The target is a periplasmic binding protein/LacI transcriptional regulator from Pseudomonadota: MVLSGMPERSISELCHRNGLRLVLINRDDAHTGSVQIRLNDAEAARVALDSFLRAGCRRLALASSQAGTPSLLDRENGFLAEAEKRGLPVLCERLGPTSYESGLALGERLLVRAERPDAVFCTTDLLACGVMDAARHRFALSIPDDLSVIGFDDIEQASWDAYELTTFRQPVEEIGAAAVDWLSDGDTADGPRIIHLTAPMSWRKSVRGGNGK

The starting design is a 93-residue minibinder: MSETSEEFFEKIVKVIEEKYPEKLEELEKKGIPGAMILMDFTDPITGKEVPNMVYPFRPGVEPLIFRFPKELLEKDKEKIEKMVKESLSKKPR

The predicted pose of the binder on its target:
């Protein structure tokens, strides 16, 4: 397990011995004298569900990888929990690593069904791009009319004309500010400080009627 | 495998350097040589390395970005700390 992540005590000891401040981004492991900067992933997932419902979508799906990181699990669980609260079934598929190729395979698996979804929340933009390409090129579906898609990350490709993907932006400026603020005034003797930031939605054209208004 | 984690590190560093350069100099003057920045790992299926960054605050010194192969265990802790110390000691370019 050391190689999939440094042991907590080893990381903290190394930082202490070398006078380093410790910053954790999108992690849930606790280290004395550190800051955890995390996104409110579950809230973003709830906003994605609301967006599909407002768009008139009826057959909801979730597409995710098997990577199982804390951020991915929070996005999955937030979407599924909100749907369950509203009594809405969700077709859930998980496949492979977080990659475009996994997105292609997820699209195939979701869209080959007789009762295919008309809305897919993809837990990353890489997966979303694969799903969108499968929909367009393998099933001749139109986006957003036949299938609405929401991703997460706001990668460069999300803004390309080929995708115009509605997604959530990682708040890089706010993350940098929070890190610097803590680095300037951090107390290494205290338990971890946890800072939650909001990932704002970037409205584009991959959801019915969606252009961010 | 997630290529987006390394891109995300680069974006964070760019924000810090563009908007907060005076803060980094203040930290270094206070005897705080840098930060260790850890991000979530994304590929437990392949055993791919978790990206880590040592970000020295000394102006003009490049961050050290490193990954650990699965076979790097406790036996490589001394090698890792040597890499960190060398990063913090580098002269500006």
């Amino acid at each position: 397990m050391v190689l999939s992540g440094m042991p907590e005590r080893s990381i903290s000891e190394l930082c202490h011995r070398n006078g380093l401040r410790l910053v954790l981004i999108n992690r849930d492991d606790a280290h004395t004298g550190s800051v955890q900067i995390r996104l409110n992933d579950a809230e973003a997932a709830r906003v994605a569900l609301d967006s599909f419902l407002r768009a008139g979508c009826r057959r909801l799906a979730l597409a995710s990888s098997q990577a199982g990181t804390p951020s991915l699990l929070d996005r999955e669980n937030g979407f599924l929990a909100e749907a369950e609260k509203r009594g809405l079934p969700v077709l859930c598929e998980r496949l492979g690593p977080t990659s475009y190729e996994s997105g292609l395979a997820l699209g195939e698996r979701l869209l080959v069904r007789a009762e295919r979804p008309d809305a897919v929340f993809c837990t990353t933009d890489l997966l979303a791009c694969g799903v969108m390409d499968a929909a367009r090129h393998r099933f001749a579906l139109s986006i957003p009319d036949d299938l609405s898609v929401i991703g997460f990350d706001d990668i460069e490709q999300a803004s390309w004309d080929a995708y115009e993907l509605t997604t959530f932006r990682q708040p890089v400026e706010e993350i940098g500010a929070a890190a610097v603020d803590w680095l300037s005034d951090g107390d290494t003797a205290d338990g971890p400080r946890i800072i939650h930031l909001t990932a704002p939605m970037s409205w584009r054209k991959s959801v019915r009627g969606g252009n961010g208004k | 495998m997630s290529e987006t984690s390394e891109e995300f590190f680069e974006k964070i560093v760019k924000v810090i350097e563009e908007k907060y350069p005076e803060k980094l100099e203040e930290l270094e003057k206070k005897g705080i040589p840098g930060a260790m920045i850890l991000m979530d790992f994304t590929d437990p299926i392949t055993g791919k390395e978790v990206p880590n960054m040592v970000y020295p605050f000394r102006p003009g010194v490049e961050p050290l970005i490193f990954r650990f192969p699965k076979e790097l265990l406790e036996k490589d802790k001394e090698k890792i700390e040597k890499m960190v110390k060398e990063s913090l000691s580098k002269k500006p370019r």

The binder's first strand pairs, backbone to backbone, with the target strand running from Arg21 to Ile25. Binder helix 1 lies along the target helix bearing Val172, Ile175 and Val180, while binder helix 3 meets the target's Leu14, Arg17 and Asn18. Every structure and binding effect here is computed; none is measured. Each round mutates the current lead, the best design so far, and mutations carry forward only when they produce a new lead.

Round 1 puts F8M/M36F on the binder, and predicted binding goes down against the starting design. Binder Phe8 reaches the target's Gln170, Val172 and Ile175, whereas methionine keeps only Gln170. Binder Phe36 adds a contact with target Ile11, apparently too little to compensate.

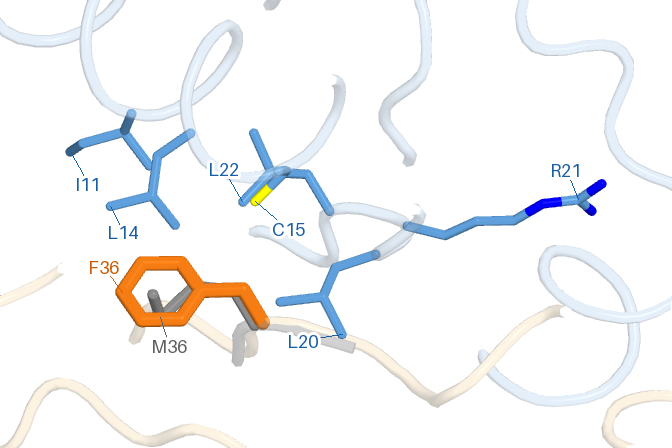
M36F near target Ile11, Cys15 and Leu22, with the old side chain gray, the new one orange and target residues blue. Each close-up shows one of several predicted models, with close polar atoms joined by dashes; the text goes by what most predictions agree on, which may be fewer bonds.

Round 2 tries K23L/L38V/E81I: a worse binder, by prediction. The shorter Val38 on the binder strand loses target Ile11 and Leu22, and Ile81 in binder helix 3 cannot make glutamate's salt bridge to target Arg17 or hydrogen bond to Asn18. The pose shifts, with binder position 23 trading target Val180 for Leu183.

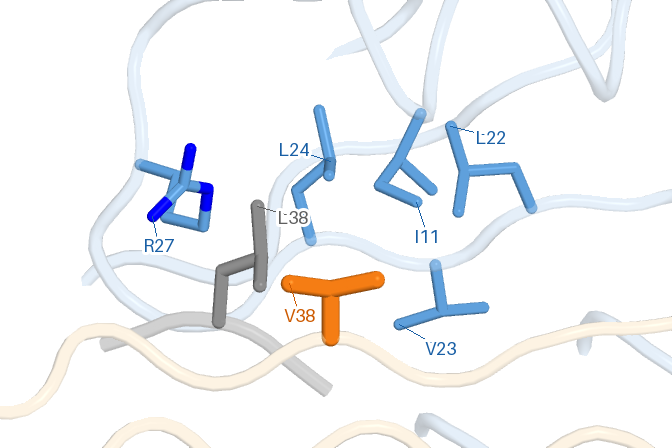
L38V beside target Ile11, Leu22, Leu24 and Arg27.

With P33E/D40I in place in round 3, modelled binding falls steeply. Binder Glu33 gains a backbone hydrogen bond to target Gly19, but Ile40 loses the one to target Ile25 and rests against Leu3 and Arg27 as the binder moves. The end of the strand pairing may be fraying.

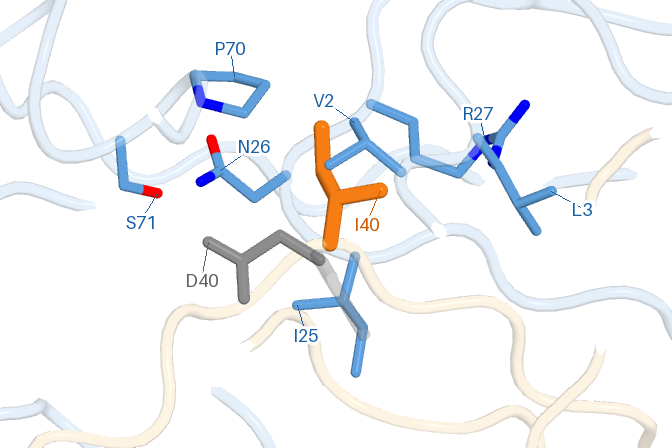
D40I among target Leu3, Ile25, Asn26 and Arg27.

In round 4, I12L/Y20D/G34Y yields a binder expected to grip far less firmly than the current lead. No reliable pose emerges, so only the old contacts offer clues. Binder Ile12 and Tyr20 cover nonpolar target residues, Ile175 and Ala177/Val180 respectively, where aspartate seems ill suited. Binder Gly34 pairs with target Arg21, and tyrosine might crowd that spot.

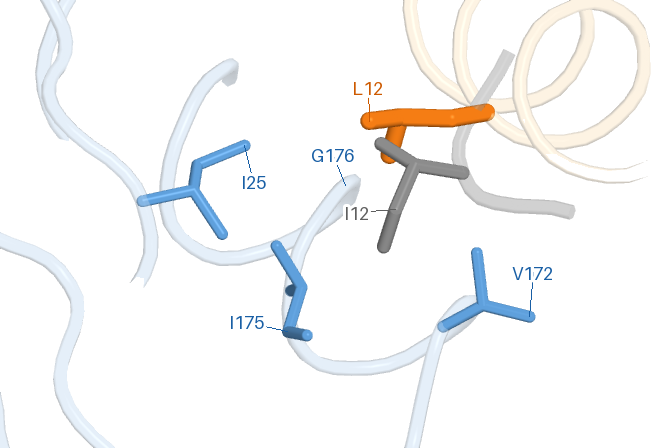
I12L with target Ile25, Val172, Ile175 and Gly176.

Owing to Y20S/I45T/E81M in round 5, the complex is predicted to weaken. The pose moves, and the binder's small Ser20 only grazes target Val180 and Ser184. Binder Met81 still touches target Leu14 and Asn18 but forms neither of glutamate's polar links. A new contact from binder Thr45 to target Ile155 does not appear to offset this.

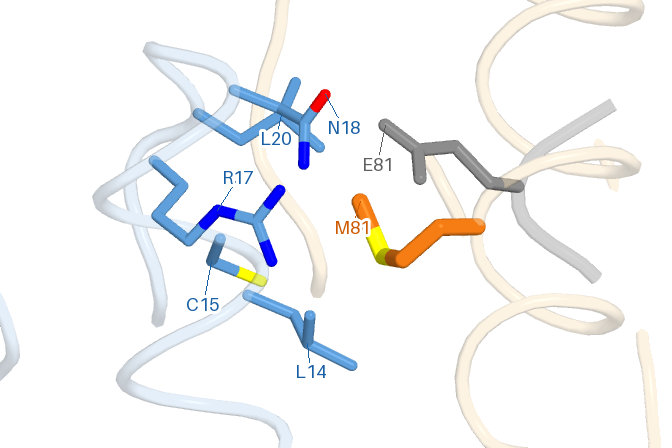
E81M facing target Leu14, Arg17 and Asn18.

With G34Y/M36D/P69A installed in round 6, the binder is expected to prove far inferior. The model cannot place it with confidence. Binder Met36 had nestled against target Cys15 and Leu22, so burying a charge there is a plausible cost, though G34Y also appears in round 4. Binder Pro69 had no consistent contact.

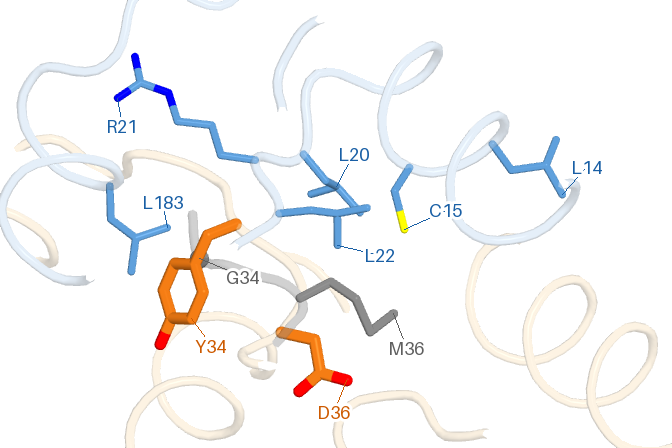
M36D and G34Y with target Cys15, Arg21, Leu22 and Leu183.

Round 7 puts D43I/F68M on the binder, and predicted binding is about flat. Neither position, one in a loop and one in strand 3, steadily touches the target before or after. The starting design remains the current lead.

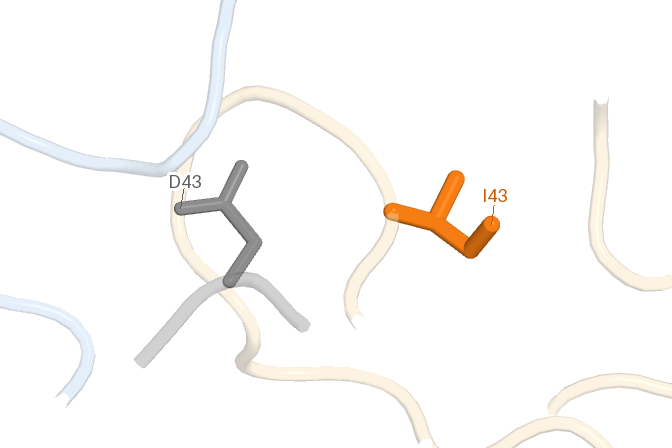
D43I, with the old binder laid onto the new pose and no target residue near enough to draw.

Round 8 brings L38I/L88N: a poorer predicted binder. Binder Ile38 keeps all of leucine's partners, while Asn88 in helix 3 lets go of target Leu20. Losing that hydrophobic contact is the more visible explanation, although isoleucine's different branching could also matter.

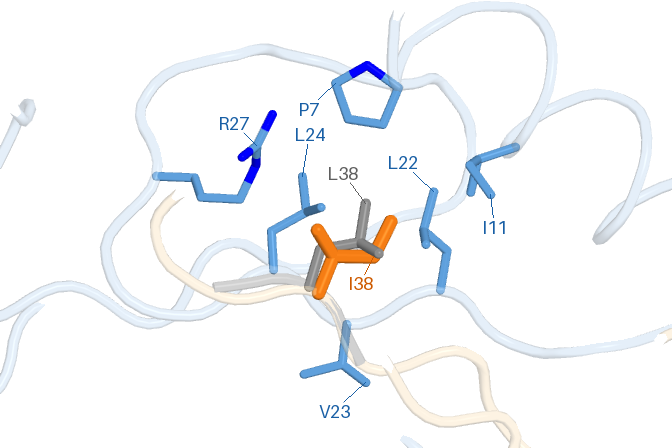
L38I against target Ile11, Leu22, Leu24 and Arg27.

With L38V/M39E/P44V in place in round 9, computed binding drops sharply. The strand slips out of register: binder Glu39 takes over the backbone bond to target Ile25, and binder Ala35 now pairs with target Arg21 and Val23. Binder Val44 stays off the interface. Shortening Leu38 and replacing Met39 with a charge may remove the packing that aligns the binder strand.

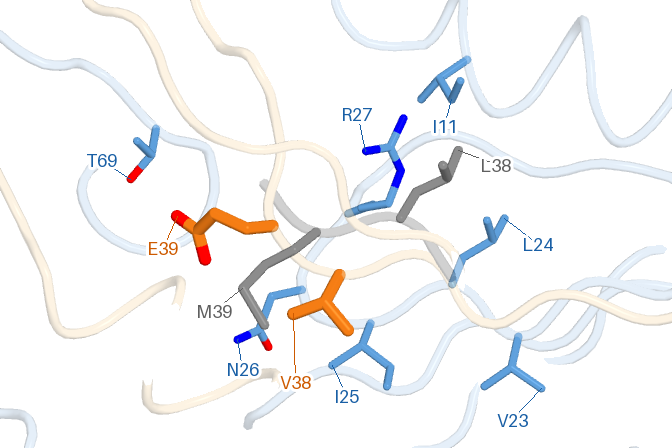
L38V and M39E along target Val23, Leu24 and Ile25.

In round 10, F41I/L72F yields a binder predicted to hold about as firmly as the current lead. Neither the loop position nor the helix 2 position makes a lasting target contact with either side chain, and the mutations are not kept.

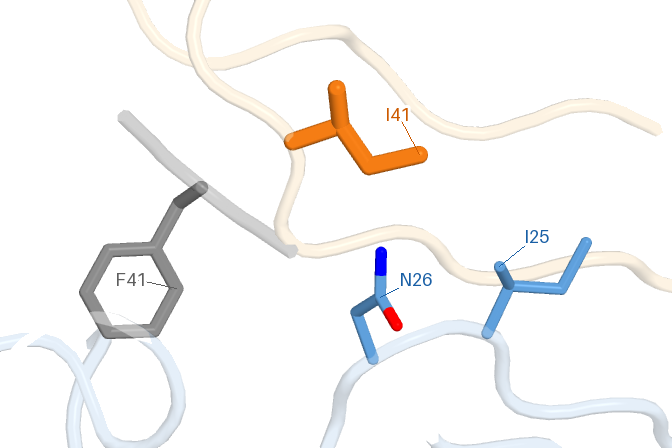
F41I near target Ile25 and Asn26, with the old binder overlaid on the new pose.

Owing to N52Y/V84I/L88E in round 11, the modelled complex weakens. Binder Ile84 moves from target Leu14 to Asn18 and Leu20, while binder Glu88 abandons Leu20 and Tyr52 finds no steady partner. Binder Lys70 also approaches the like-charged target Arg27. As in round 8, a polar residue at 88 seems a poor substitute for leucine.

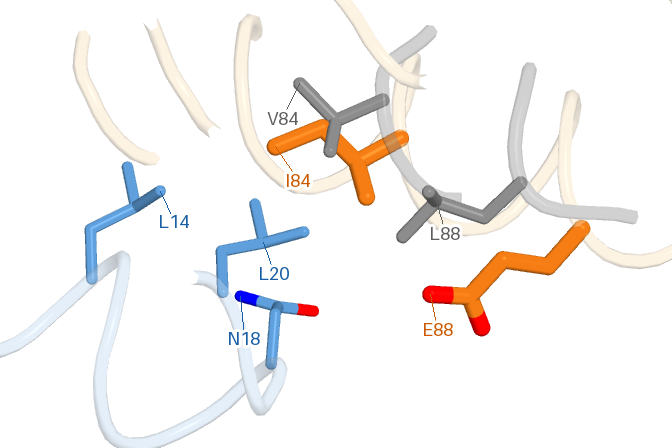
V84I and L88E beside target Leu14, Asn18 and Leu20.

With T42L/L64V/K77V installed in round 12, the binder is expected to prove superior, and it becomes the current lead. Binder Leu42 extends the interface to the target's loop residues Thr69 and Thr98, and neighboring binder Phe41 now meets target Ile25 and Asn26. In helix 3, Val77 exchanges a hydrogen bond to target Ser10 for packing against Arg9 and Leu14. Either patch could supply the gain; binder Val64 has no regular contact.

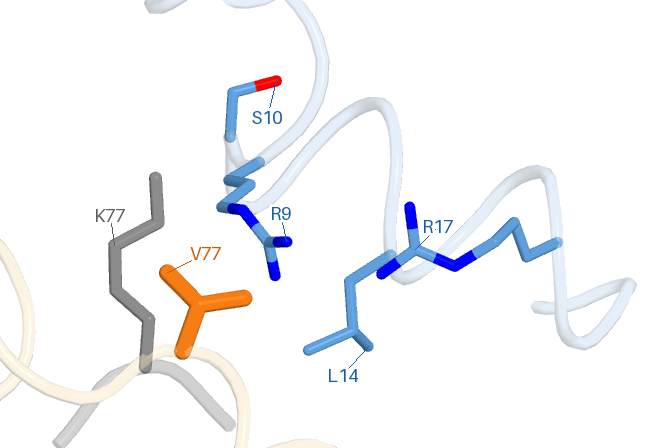
K77V near target Arg9, Ser10 and Leu14, with the old binder overlaid on the new pose.

Round 13 puts P33K/L42D on that binder, and predicted binding goes up, so both carry forward. Binder Asp42 hydrogen-bonds to target Thr69 and touches Leu72 and Thr98; a carboxylate plausibly suits this hydroxyl-bearing patch. Binder Lys33 adds a backbone bond to target Gly19, but Glu33 did so too, so that bond does not require a positive charge.

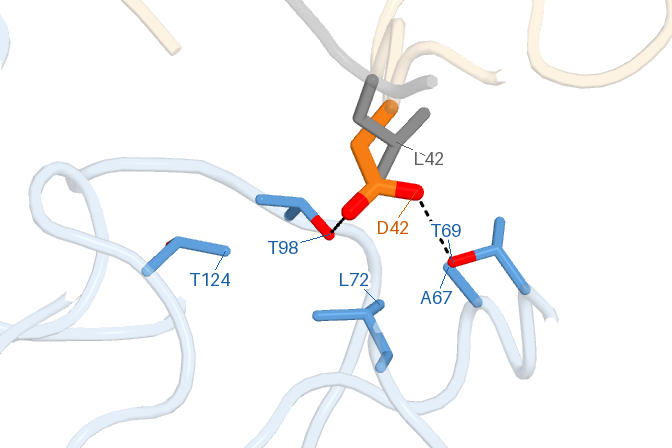
L42D among target Thr69, Leu72 and Thr98.

Round 14 tries S2G/Y55I: a much worse binder in the model. Binder position 2 only brushes the target near Gln157 either way, and position 55 in strand 2 has no stable contact. The contacts do not explain so large a loss.

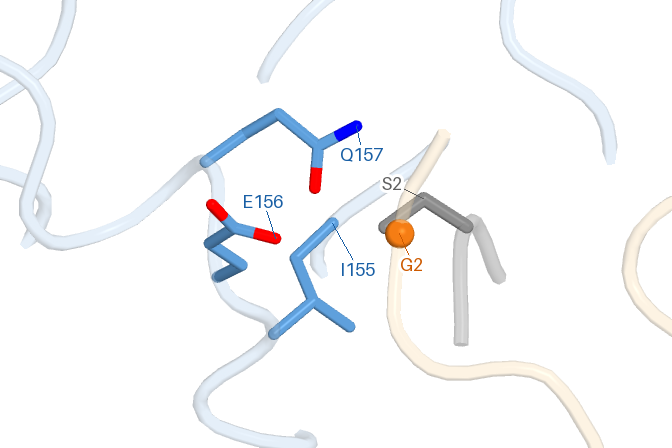
S2G near target Ile155, Glu156 and Gln157.

With F8H/N52V in place in round 15, predicted binding falls. Binder His8 keeps target Gln170 but loses Val172 and Ile175, as methionine did, while binder Val52 stays clear of the target. The larger nonpolar ring of phenylalanine probably covers this patch better.

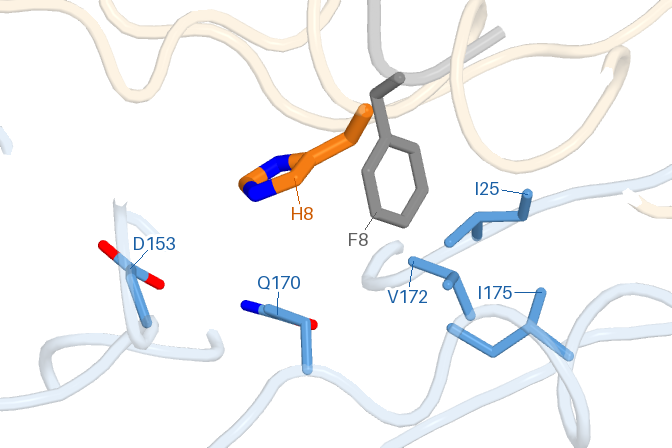
F8H facing target Gln170, Val172 and Ile175.

In round 16, F8H/K11R/M36L yields a binder computed to grip about as firmly as the current lead, which stays. Binder His8 again reaches only target Gln170, but binder Arg11 settles onto target Val172, which lysine merely skimmed, and binder Leu36 adds target Leu22. These gains may offset the histidine.

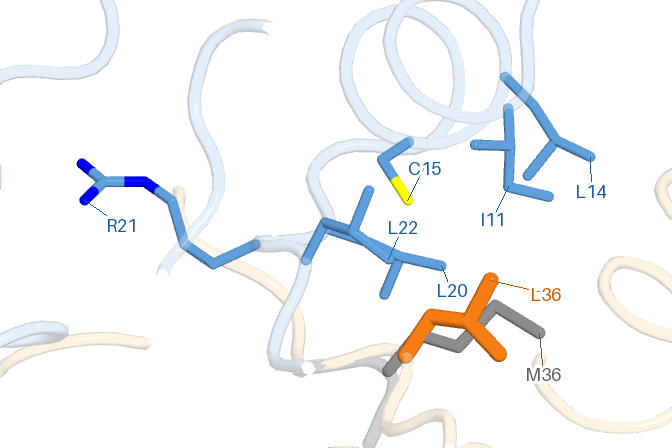
M36L against target Ile11, Cys15 and Leu22.

Owing to M1V/Y20W/E81S in round 17, the complex is expected to weaken. Despite its size, binder Trp20 loses target Ala177 and scarcely reaches Val180. Binder Ser81 hydrogen-bonds to target Glu8 but gives up Arg17 and Asn18. These losses seem to outweigh binder Val1's new contact with target Ser99.

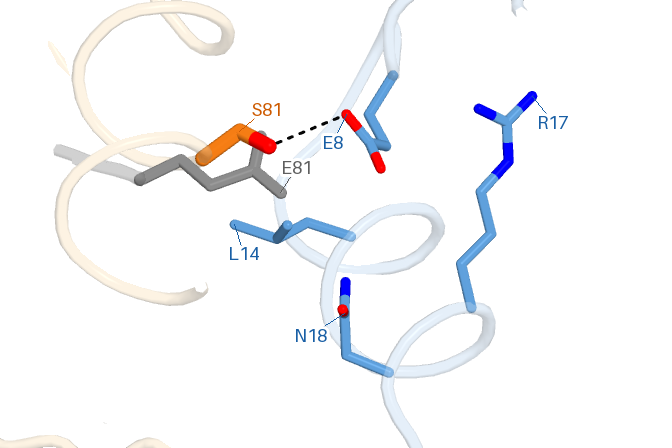
E81S with target Glu8, Leu14, Arg17 and Asn18.

With M1D/I80M installed in round 18, the binder is predicted to be inferior. Binder Asp1 makes only glancing contact with target Thr98, and Met80 in binder helix 3 keeps target Ile11 but loses Leu14. Branched isoleucine may span that hydrophobic pair better.

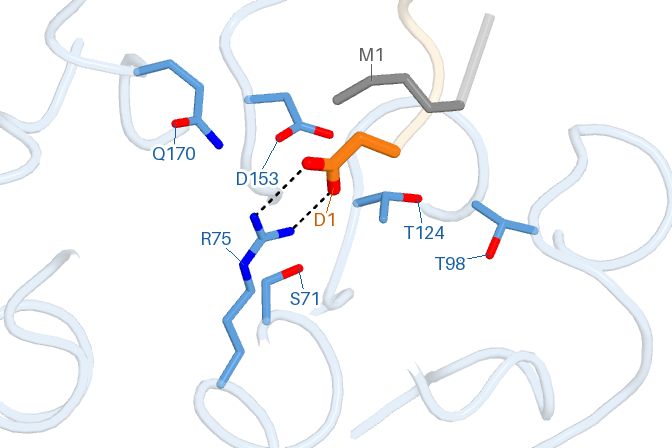
M1D near target Ser71, Arg75 and Thr98, with the old binder overlaid on the new pose.

The best design comes from round 13, carries P33K/T42D/L64V/K77V relative to the start, and is predicted to bind far better than it: MSETSEEFFEKIVKVIEEKYPEKLEELEKKGIKGAMILMDFDDPITGKEVPNMVYPFRPGVEPVIFRFPKELLEKDVEKIEKMVKESLSKKPR

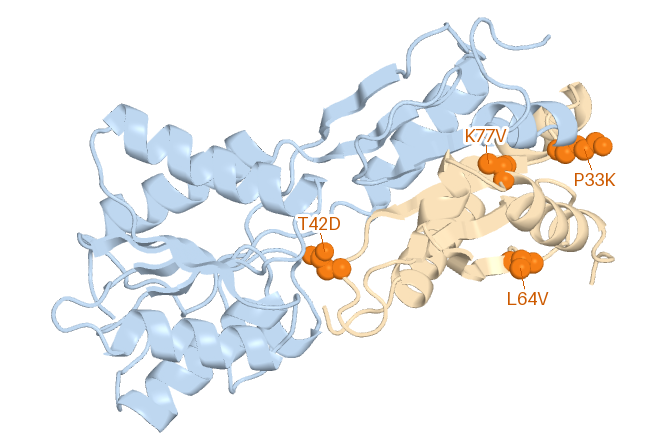
The final complex, with the target pale blue, the binder pale orange and side chains that differ from the start as orange spheres.

The predictions favor a binder whose residues 34 to 40 stay in register with the target's Arg21 to Ile25. That goes with glycine at 34, a nonpolar methionine or perhaps leucine at 36, and Leu38, Met39 and Asp40. On binder helix 1, they favor Phe8 over the target's Val172 and Ile175, and Tyr20 over its Ala177 and Val180. On binder helix 3, they favor aliphatic side chains at 77, 80, 84 and 88 around the target's Leu14 and Leu20, with glutamate at 81 reaching its Arg17 and Asn18. Aspartate at binder position 42 offers a hydrogen-bond acceptor to target Thr69.

The predictions disfavor charges at binder positions 36 and 39, tyrosine at 34, polar residues at 88, and every replacement tried at 20, 38 and 81. Because each round changes several residues together, these preferences are inferences from combinations.